The target is an SIS domain-containing protein from Pseudomonadota, or possibly one domain of it.

Target sequence: MSNFDIVSKLFHEHIEYLSLSADAIADVCDTAAAHLANAIVSEKKIFSIGVGLDASTALSFCQLIRDGVWLERPSLPIIELTATRSEPSEAGVQWVSRELNSLGQPGDVAVIWGSQLTPDQVNTLSSAAEQRNMQVFWVGTQGPTMSLSFTESDAQLRYSLSNITALTLARVTETHLFVA

Starting antibody Fv: VH: QVQLTESGPGLVAPSQSLSITCTVSGFSLSSNVVHWVRQPPGKGLEWLVVIWGRGRTEYNSALKSRLSISKDNSKSQVFLKMNSLQTDDTAMYYCARRSLEWYWGQGTTLTVSS VL: DIELTQSPATLSVTPGDSVSLSCRASQSIDVVLHWYQQKSHESPRLLIKYLNDLLSGIPSRFSGSGSGTDFTLSINSVETEDFGMYFCQQVFTPKTTFGGGTKLEIK

Here is the predicted structure of the unmutated complex.
């Protein structure tokens, strides 16, 4: 198999799965954006959470919400909670859990970029947010609350789709807040 | 777990219409893609139609004038209708959920005969 | 619509033989070709996706090759459970299409 065939297969796999996932992405993004917008209007904060590879997605989403790329508008209340490595470490997940317990308040919303999380790690983060009466949206994994899991793709494809979702969600959230 | 089950009339006279229902579980029709495919006895697979989560459709060009697809997201059902049946429409009819892989139902047999 | 032509229509072989099944597309579909096996009275079973990616549980004696318009499914040392129908499918466009099939039968 040539290097060109490898590129072609990856591109076609992404194109096809994005096309097949578009309706699911739209549904979750519309619902999540409404909740994010409501949290901001109610003077609550947003957490963007990612460990391992998902740390980059979490940082990018945080940047897009805080500063925007499409509209000149005020900075918005979002905090990134990240621990970087090629895969989530138990120490990183425990650190994020402690930060949620310290900073989370009722009505705050967490977006968890979880393409690299194990089920035990999902449970750890979910329990921490629940103890603080936070709402949680899951991307790249299936959590106990609203999730965009991409269940039939491998972890690398889930990571790629999560990055596109982050851009889309940030844009839709900005639209909810600033475009009448 | 993903499951698709076809049900239809079994035997239909020529010139009549086919109506087949695909009932699904394990996924939402509002965010997933479903196809219909048929297979005449001893022959290959013939793709018929696709319906997207938001209701967009694409039809096999040769059969488009005789086919329609619809769905009811709340009942988890997809409906296939084909008009002006002829004996060469005799086939096994499958519904399938499309992701990166295809998840097929068991199929239902339609016989078009006098 | 993209037409897929499979040849031969029937291939009679003895277990232990190695075989090649051909699929030709009416226009380039790059590497976006799947291969299915179908045994009597069963739903089609996906063997290979995207030219040459074997699904989990598919024996390594199956392989796919080609690109563009000409594709081949190879079975190295056919076993008795391999007899049945084989179909190619393109998913390059939303209007997916299938080949007419090749019947692999015991001689």
């Amino acid at each position: 198999m040539s290097n060109f065939d490898i590129v072609s297969k990856l591109f076609h796999e992404h194109i096809e799965y994005l096309s097949l996932s578009a309706d699911a992405i739209a549904d979750v993004c519309d619902t999540a954006a409404a909740h994010l917008a409501n949290a901001i209007v109610s003077e609550k904060k947003i957490f963007s959470i990612g460990v391992g590879l998902d740390a980059s997605t979490a940082l990018s989403f945080c940047q897009l919400i805080r500063d925007g790329v499409w509209l000149e508008r005020p900075s918005l209340p979002i905090i990134e909670l990240t621990a970087t490595r090629s895969e989530p470490s138990e120490a990183g997940v425990q650190w994020v859990s402690r930060e949620l317990n310290s900073l989370g308040q009722p009505g705050d919303v967490a977006v968890i970029w979880g393409s690299q999380l194990t089920p035990d790690q999902v449970n750890t983060l979910s329990s921490a947010a629940e103890q603080r009466n936070m709402q949680v949206f899951w991307v790249g994994t299936q959590g106990p609350t609203m999730s965009l899991s991409f269940t039939e793709s491998d972890a690398q494809l889930r990571y790629s789709l999560s990055n596109i979702t982050a851009l889309t969600l940030a844009r839709v959230t900005e639209t909810h807040l600033f475009v009448a | 777990q993903v499951q698709l089950t076809e049900s239809g009339p079994g035997l239909v006279a020529p010139s009549q219409s086919l109506s087949i229902t695909c009932t699904v579980s394990g996924f939402s029709l509002s965010s997933n893609v479903v196809h219909w495919v048929r297979q005449p006895p001893g022959k290959g697979l013939e793709w018929l139609v696709v319906i997207w989560g938001r209701g967009r459709t694409e039809y096999n060009s040769a059969l488009k004038s005789r086919l329609s697809i619809s769905k009811d997201n709340s009942k988890s059902q997809v409906f296939l209708k084909m008009n002006s049946l002829q004996t060469d429409d005799t086939a096994m009819y499958y519904c399938a959920r499309r992701s990166l892989e295809w998840y097929w139902g068991q199929g239902t047999t339609l016989t078009v005969s006098s | 619509d993209i037409e897929l032509t499979q040849s031969p229509a029937t291939l009679s072989v003895t277990p232990g033989d190695s075989v090649s099944l051909s699929c030709r597309a009416s226009q380039s579909i790059d590497v976006v070709l799947h291969w299915y096996q179908q045994k009597s009275h069963e739903s089609p079973r996906l063997l290979i996706k995207y030219l040459n990616d074997l699904l989990s549980g598919i024996p390594s004696r199956f392989s796919g090759s080609g690109s563009g318009t000409d594709f081949t499914l190879s079975i190295n040392s056919v076993e008795t459970e391999d007899f049945g129908m084989y179909f190619c499918q393109q998913v390059f466009t939303p209007k997916t299409t299938f080949g007419g099939g090749t019947k692999l039968e015991i001689k």

All structures and all gains or losses in binding described here were predicted by computation, and none was checked by measurement.

The first step was L:Val31Asn, in CDR-L1 (H: and L: mark the antibody's heavy and light chains, each numbered sequentially, and target residues have no prefix). Versus the template, meaning the best design so far, this variant was probably a much weaker binder. The valine had rested against Lys9 on a target helix. With asparagine, the complex could not be modelled with confidence, so there were no new contacts to compare. Lysine has a long hydrocarbon stem beneath its charge, and a small nonpolar side chain may suit that surface better than a polar amide does. The valine stayed.

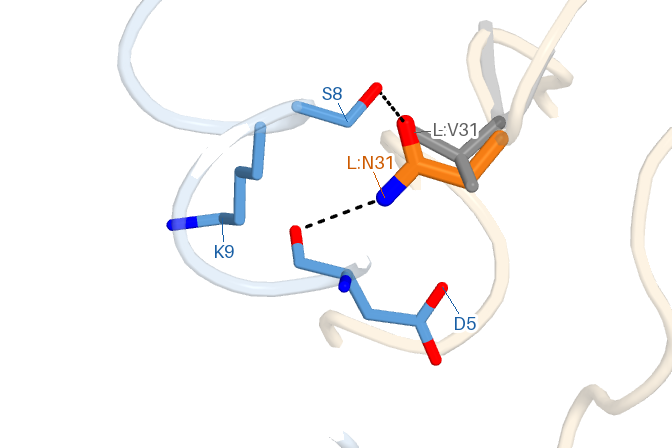
L:Val31Asn near Asp5, Ser8 and Lys9, with the old side chain in gray, the new one in orange and the target's residues in blue. These views use one predicted model apiece and draw its polar contacts as dashes; the discussion ignores those that don't recur across predictions.

For H:Arg98Gln, in CDR-H3, the predicted verdict on binding was strongly favorable. The arginine had formed a salt bridge with Glu16 and packed against Leu20. Glutamine kept both partners, trading the salt bridge for a hydrogen bond. Elsewhere, H:Arg54 gained a salt bridge to Asp27 and L:Tyr50 began to pack against His12.

Giving up a salt bridge can sound like a bad bargain, but a large charged group is costly to fit into an interface and strip of water. The shorter, neutral glutamine may have satisfied Glu16 more cheaply while letting the surrounding loops settle closer. This variant became the template.

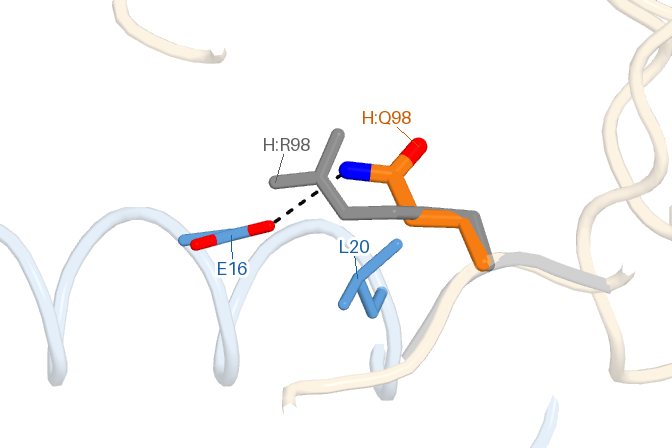
H:Arg98Gln, shown with the target's Glu16 and Leu20.

Predicted affinity stayed about the same with H:Ser99Thr, one position along the same loop. Serine had made a hydrogen bond to Glu152, in a target loop, whereas threonine simply packed against that residue. The added methyl group may have made up in surface contact for the lost bond. With nothing clearly gained, the template kept its serine.

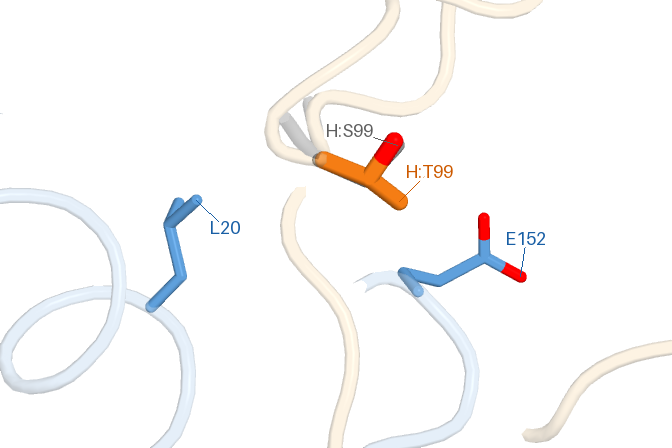
H:Ser99Thr beside Leu20 and Glu152 of the target.

L:Tyr50Asp, in CDR-L2, was predicted to weaken binding severely. The tyrosine had been well connected, lying against Lys9, His12 and Glu13 and making a hydrogen bond to Glu16. The aspartate variant gave no reliable binding geometry. Chemistry suggests two problems: the change removed a broad ring that covered part of the helix, and it put a negative charge near two glutamates. It was not carried forward.

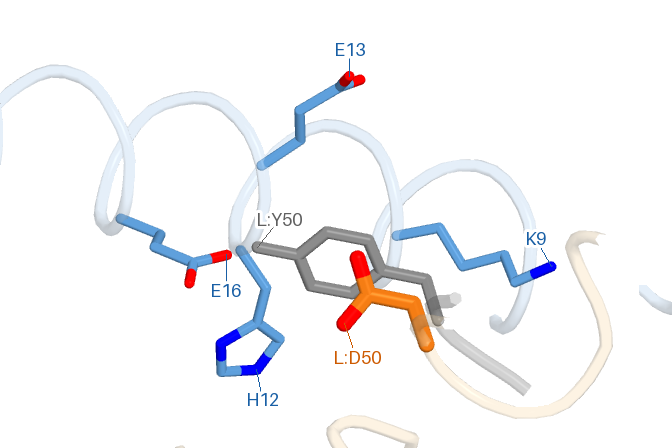
L:Tyr50Asp with the target residues Lys9, His12, Glu13 and Glu16.

The L:Tyr50Leu variant was also likely to bind far more weakly than the template. Leucine touched only Glu13, giving up the packing on Lys9 and His12 and the hydrogen bond to Glu16. Since leucine is uncharged, repulsion could not be the whole story at this position. Hydrophobicity alone was evidently not enough either, and a branched side chain probably lacked the reach and flat face of the ring. Tyrosine remained.

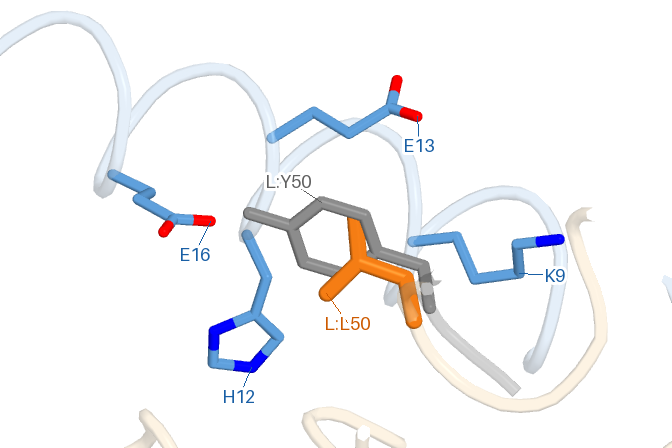
L:Tyr50Leu among the target's Lys9, His12, Glu13 and Glu16.

With H:Ser30Gln, in CDR-H1, the computed verdict was neutral. Serine had only grazed Asp23 and Asp27, and the longer glutamine did no more. This position seemed to lie at the rim of the interface, where a polar side chain can stay mostly in water and matter little. The template was unchanged.

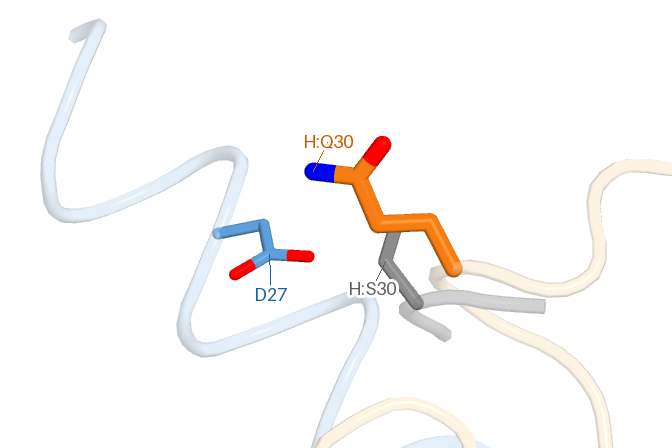
H:Ser30Gln and the target's Asp27.

Predicted affinity fell sharply for H:Arg54Ile, in CDR-H2. The arginine had made salt bridges to both Asp23 and Asp27, as well as packing on Asp23 and reaching it with a backbone hydrogen bond. Isoleucine preserved the packing and the backbone bond but could not replace the salt bridges, and H:Tyr103 lost its contact with Glu152. The likely cost was leaving a greasy side chain against an acidic patch that had previously had a positive partner. The change was dropped.

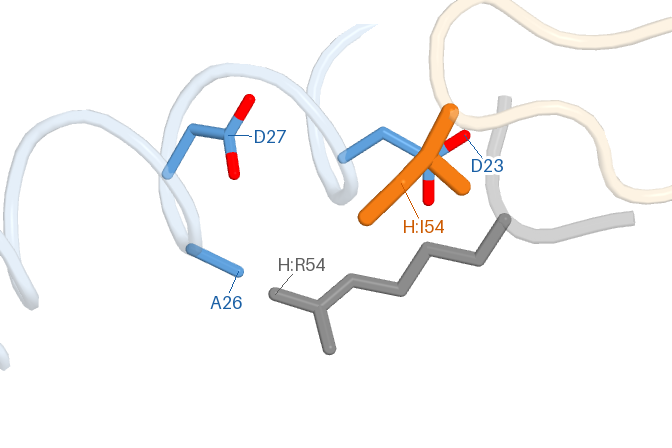
H:Arg54Ile next to Asp23, Ala26 and Asp27 on the target.

H:Leu100Pro, in CDR-H3, was expected to impair binding greatly. Leucine had nestled against Tyr17 and Ser153, and the proline variant could not be placed on the target with any certainty. Proline offers less nonpolar reach, has no backbone NH and restricts the shapes a loop can take. Lost packing or a distorted loop could each account for the result, and this step could not separate them. Leucine was retained.

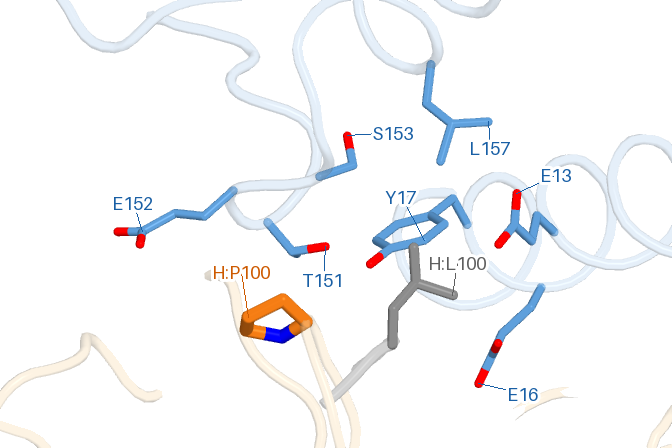
L-shaped or not, the two side chains of H:Leu100Pro are drawn with target residues including Glu13, Glu16, Tyr17 and Ser153.

Compared with the template, H:Arg54Ser was probably the weaker binder, though by less than the isoleucine variant. Serine kept the backbone hydrogen bond to Asp23 and added another hydrogen bond to the same residue. The salt bridges and the packing on Asp23 disappeared, as did the contact between H:Tyr103 and Glu152. Together, the two substitutions suggested that this acidic patch suited a positive side chain best, a small hydroxyl less well and a nonpolar group least. Arginine stayed in place.

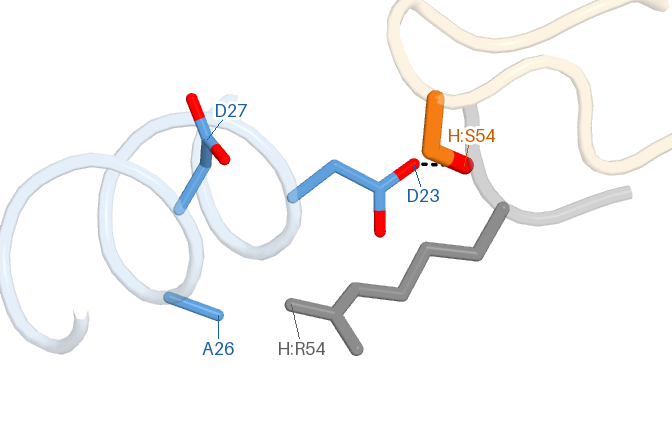
H:Arg54Ser, shown with the target's Asp23, Ala26 and Asp27.

For H:Ser31Asn, in CDR-H1, the predicted effect on binding was negligible. Asparagine packed against Ala24 just as serine had, and its amide found no new partner. H:Tyr103 again lost touch with Glu152, this time with no apparent penalty, which suggested that this contact was not the main cause of the losses at H:Arg54. The change was not adopted.

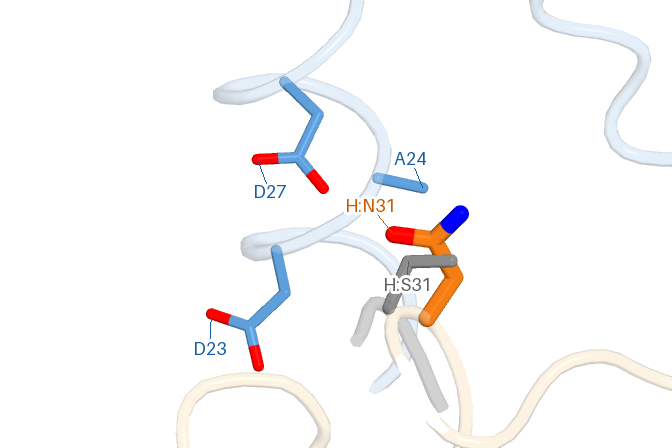
H:Ser31Asn near Asp23, Ala24 and Asp27 of the target.

Predicted affinity held roughly level with L:Asn52Tyr, in CDR-L2, despite considerable rearrangement. Asparagine had made a hydrogen bond to Lys9. Tyrosine instead reached toward the target's N-terminus, packing on Met1 and Asp5 and forming a hydrogen bond with Asp5. L:Val31 also picked up Asp5 and L:Asp53 packed against Lys9, while H:Tyr103 left Glu152. The new contacts may only have offset the lost ones, especially as chain ends are often too mobile to offer a firm grip. The template kept asparagine.

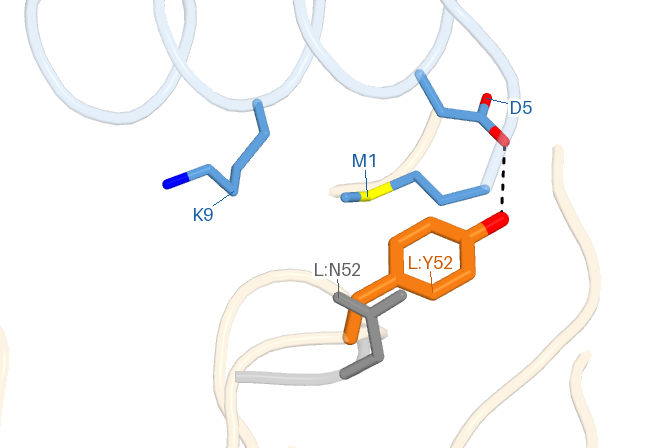
L:Asn52Tyr with the target residues Met1, Asp5 and Lys9.

H:Ser31His was predicted to improve binding. Histidine kept the packing on Ala24 and added a hydrogen bond to Asp27, which neither serine nor asparagine had made. Its ring probably supplied the reach and orientation needed to meet the carboxylate. There was some give and take, since H:Arg54 lost its salt bridge to Asp27 and H:Tyr103 lost its contact with Glu152. In effect, histidine appeared to take over as the partner of Asp27. This variant, which also carried H:Arg98Gln, became the new template.

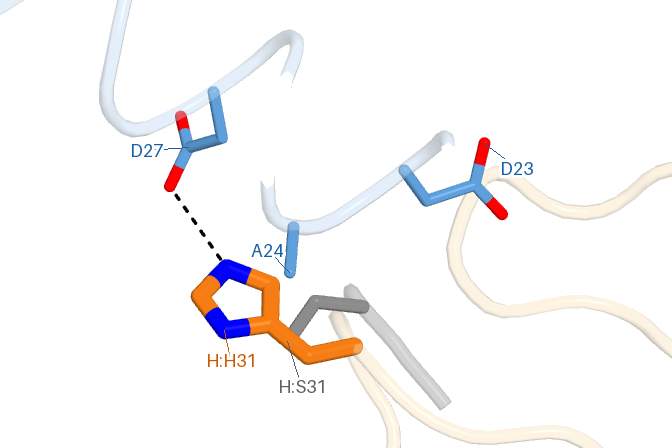
H:Ser31His beside the target's Asp23, Ala24 and Asp27.

Set against that template, the L:Asp30Leu variant was likely the weaker binder. This CDR-L1 aspartate had both packed against His12 and formed a hydrogen bond with it, and leucine kept only the packing. Nearby, L:Leu51 gained contact with Met1 and L:Ser67 made a hydrogen bond to Asp5, while L:Val31 lost Ser8. Those gains near the N-terminus apparently did not make up for removing a polar partner from the histidine. Aspartate was kept.

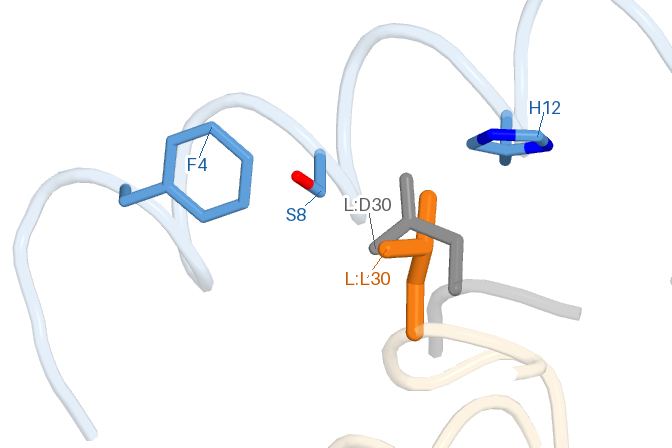
L:Asp30Leu, shown with Phe4, Ser8 and His12 of the target.

For L:Tyr50Phe, the computed verdict was unfavorable. Phenylalanine still lay against Lys9, His12 and Glu13 and also touched Glu16, but without a hydroxyl it could not form the hydrogen bond to that glutamate. The loss was milder than those seen with aspartate or leucine on the earlier template. Taken together, the three variants suggested that the ring did much of the work and the hydroxyl added a real contribution of its own. Tyrosine stayed.

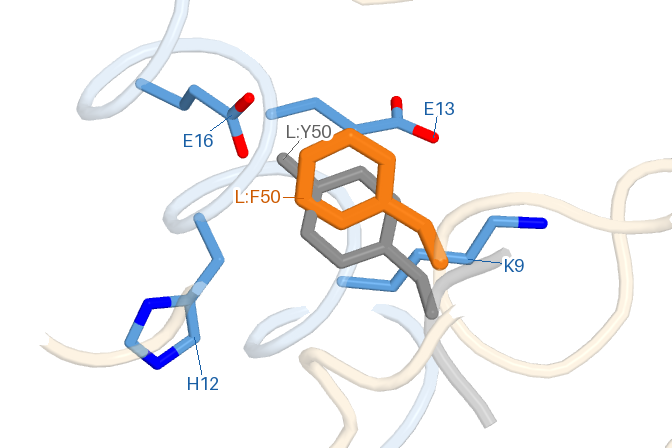
L:Tyr50Phe against the target's Lys9, His12, Glu13 and Glu16.

The best design overall carried two changes, H:Arg98Gln and H:Ser31His. It was predicted to bind far better than the starting antibody, although confidence in its modelled interface was only moderate.

Final design: VH: QVQLTESGPGLVAPSQSLSITCTVSGFSLSHNVVHWVRQPPGKGLEWLVVIWGRGRTEYNSALKSRLSISKDNSKSQVFLKMNSLQTDDTAMYYCARQSLEWYWGQGTTLTVSS VL: DIELTQSPATLSVTPGDSVSLSCRASQSIDVVLHWYQQKSHESPRLLIKYLNDLLSGIPSRFSGSGSGTDFTLSINSVETEDFGMYFCQQVFTPKTTFGGGTKLEIK

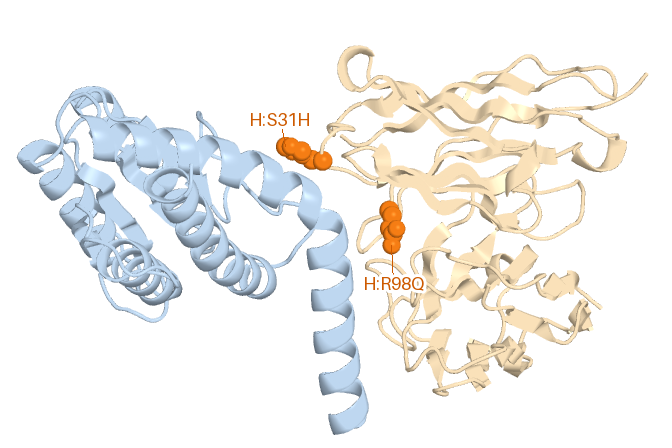
The whole final complex, with the target in pale blue, the binder in pale orange and the side chains that differ from the start as orange spheres.

For this target, the predictions favored a binder that followed the helical surface from Ser8 to Asp27 and also reached Glu152. On the light chain, they favored a ring with a hydroxyl at L:Tyr50, spanning Lys9 to Glu16, a small nonpolar side chain at L:Val31 against Ser8 and Lys9, and a hydrogen-bonding partner for His12 at L:Asp30. On the heavy chain, they favored a neutral amide at H:Gln98 for Glu16 and Leu20, nonpolar bulk at H:Leu100 against Tyr17, and H:Arg54 and H:His31 facing Asp23 and Asp27. The salt bridges from H:Arg97 to Glu152 and from L:Asp53 to Lys9 were present in both the starting and final models but were never tested.

H:Ser30, H:Ser99 and L:Asn52 each tolerated the one alternative tried, without a predicted gain. The predictions argued against losing the ring or hydroxyl of L:Tyr50, putting proline at H:Leu100, making L:Val31 polar, and replacing H:Arg54 or L:Asp30 with nonpolar side chains. Charge was best judged site by site, since arginine was preferred beside Asp23 while glutamine was preferred beside Glu16.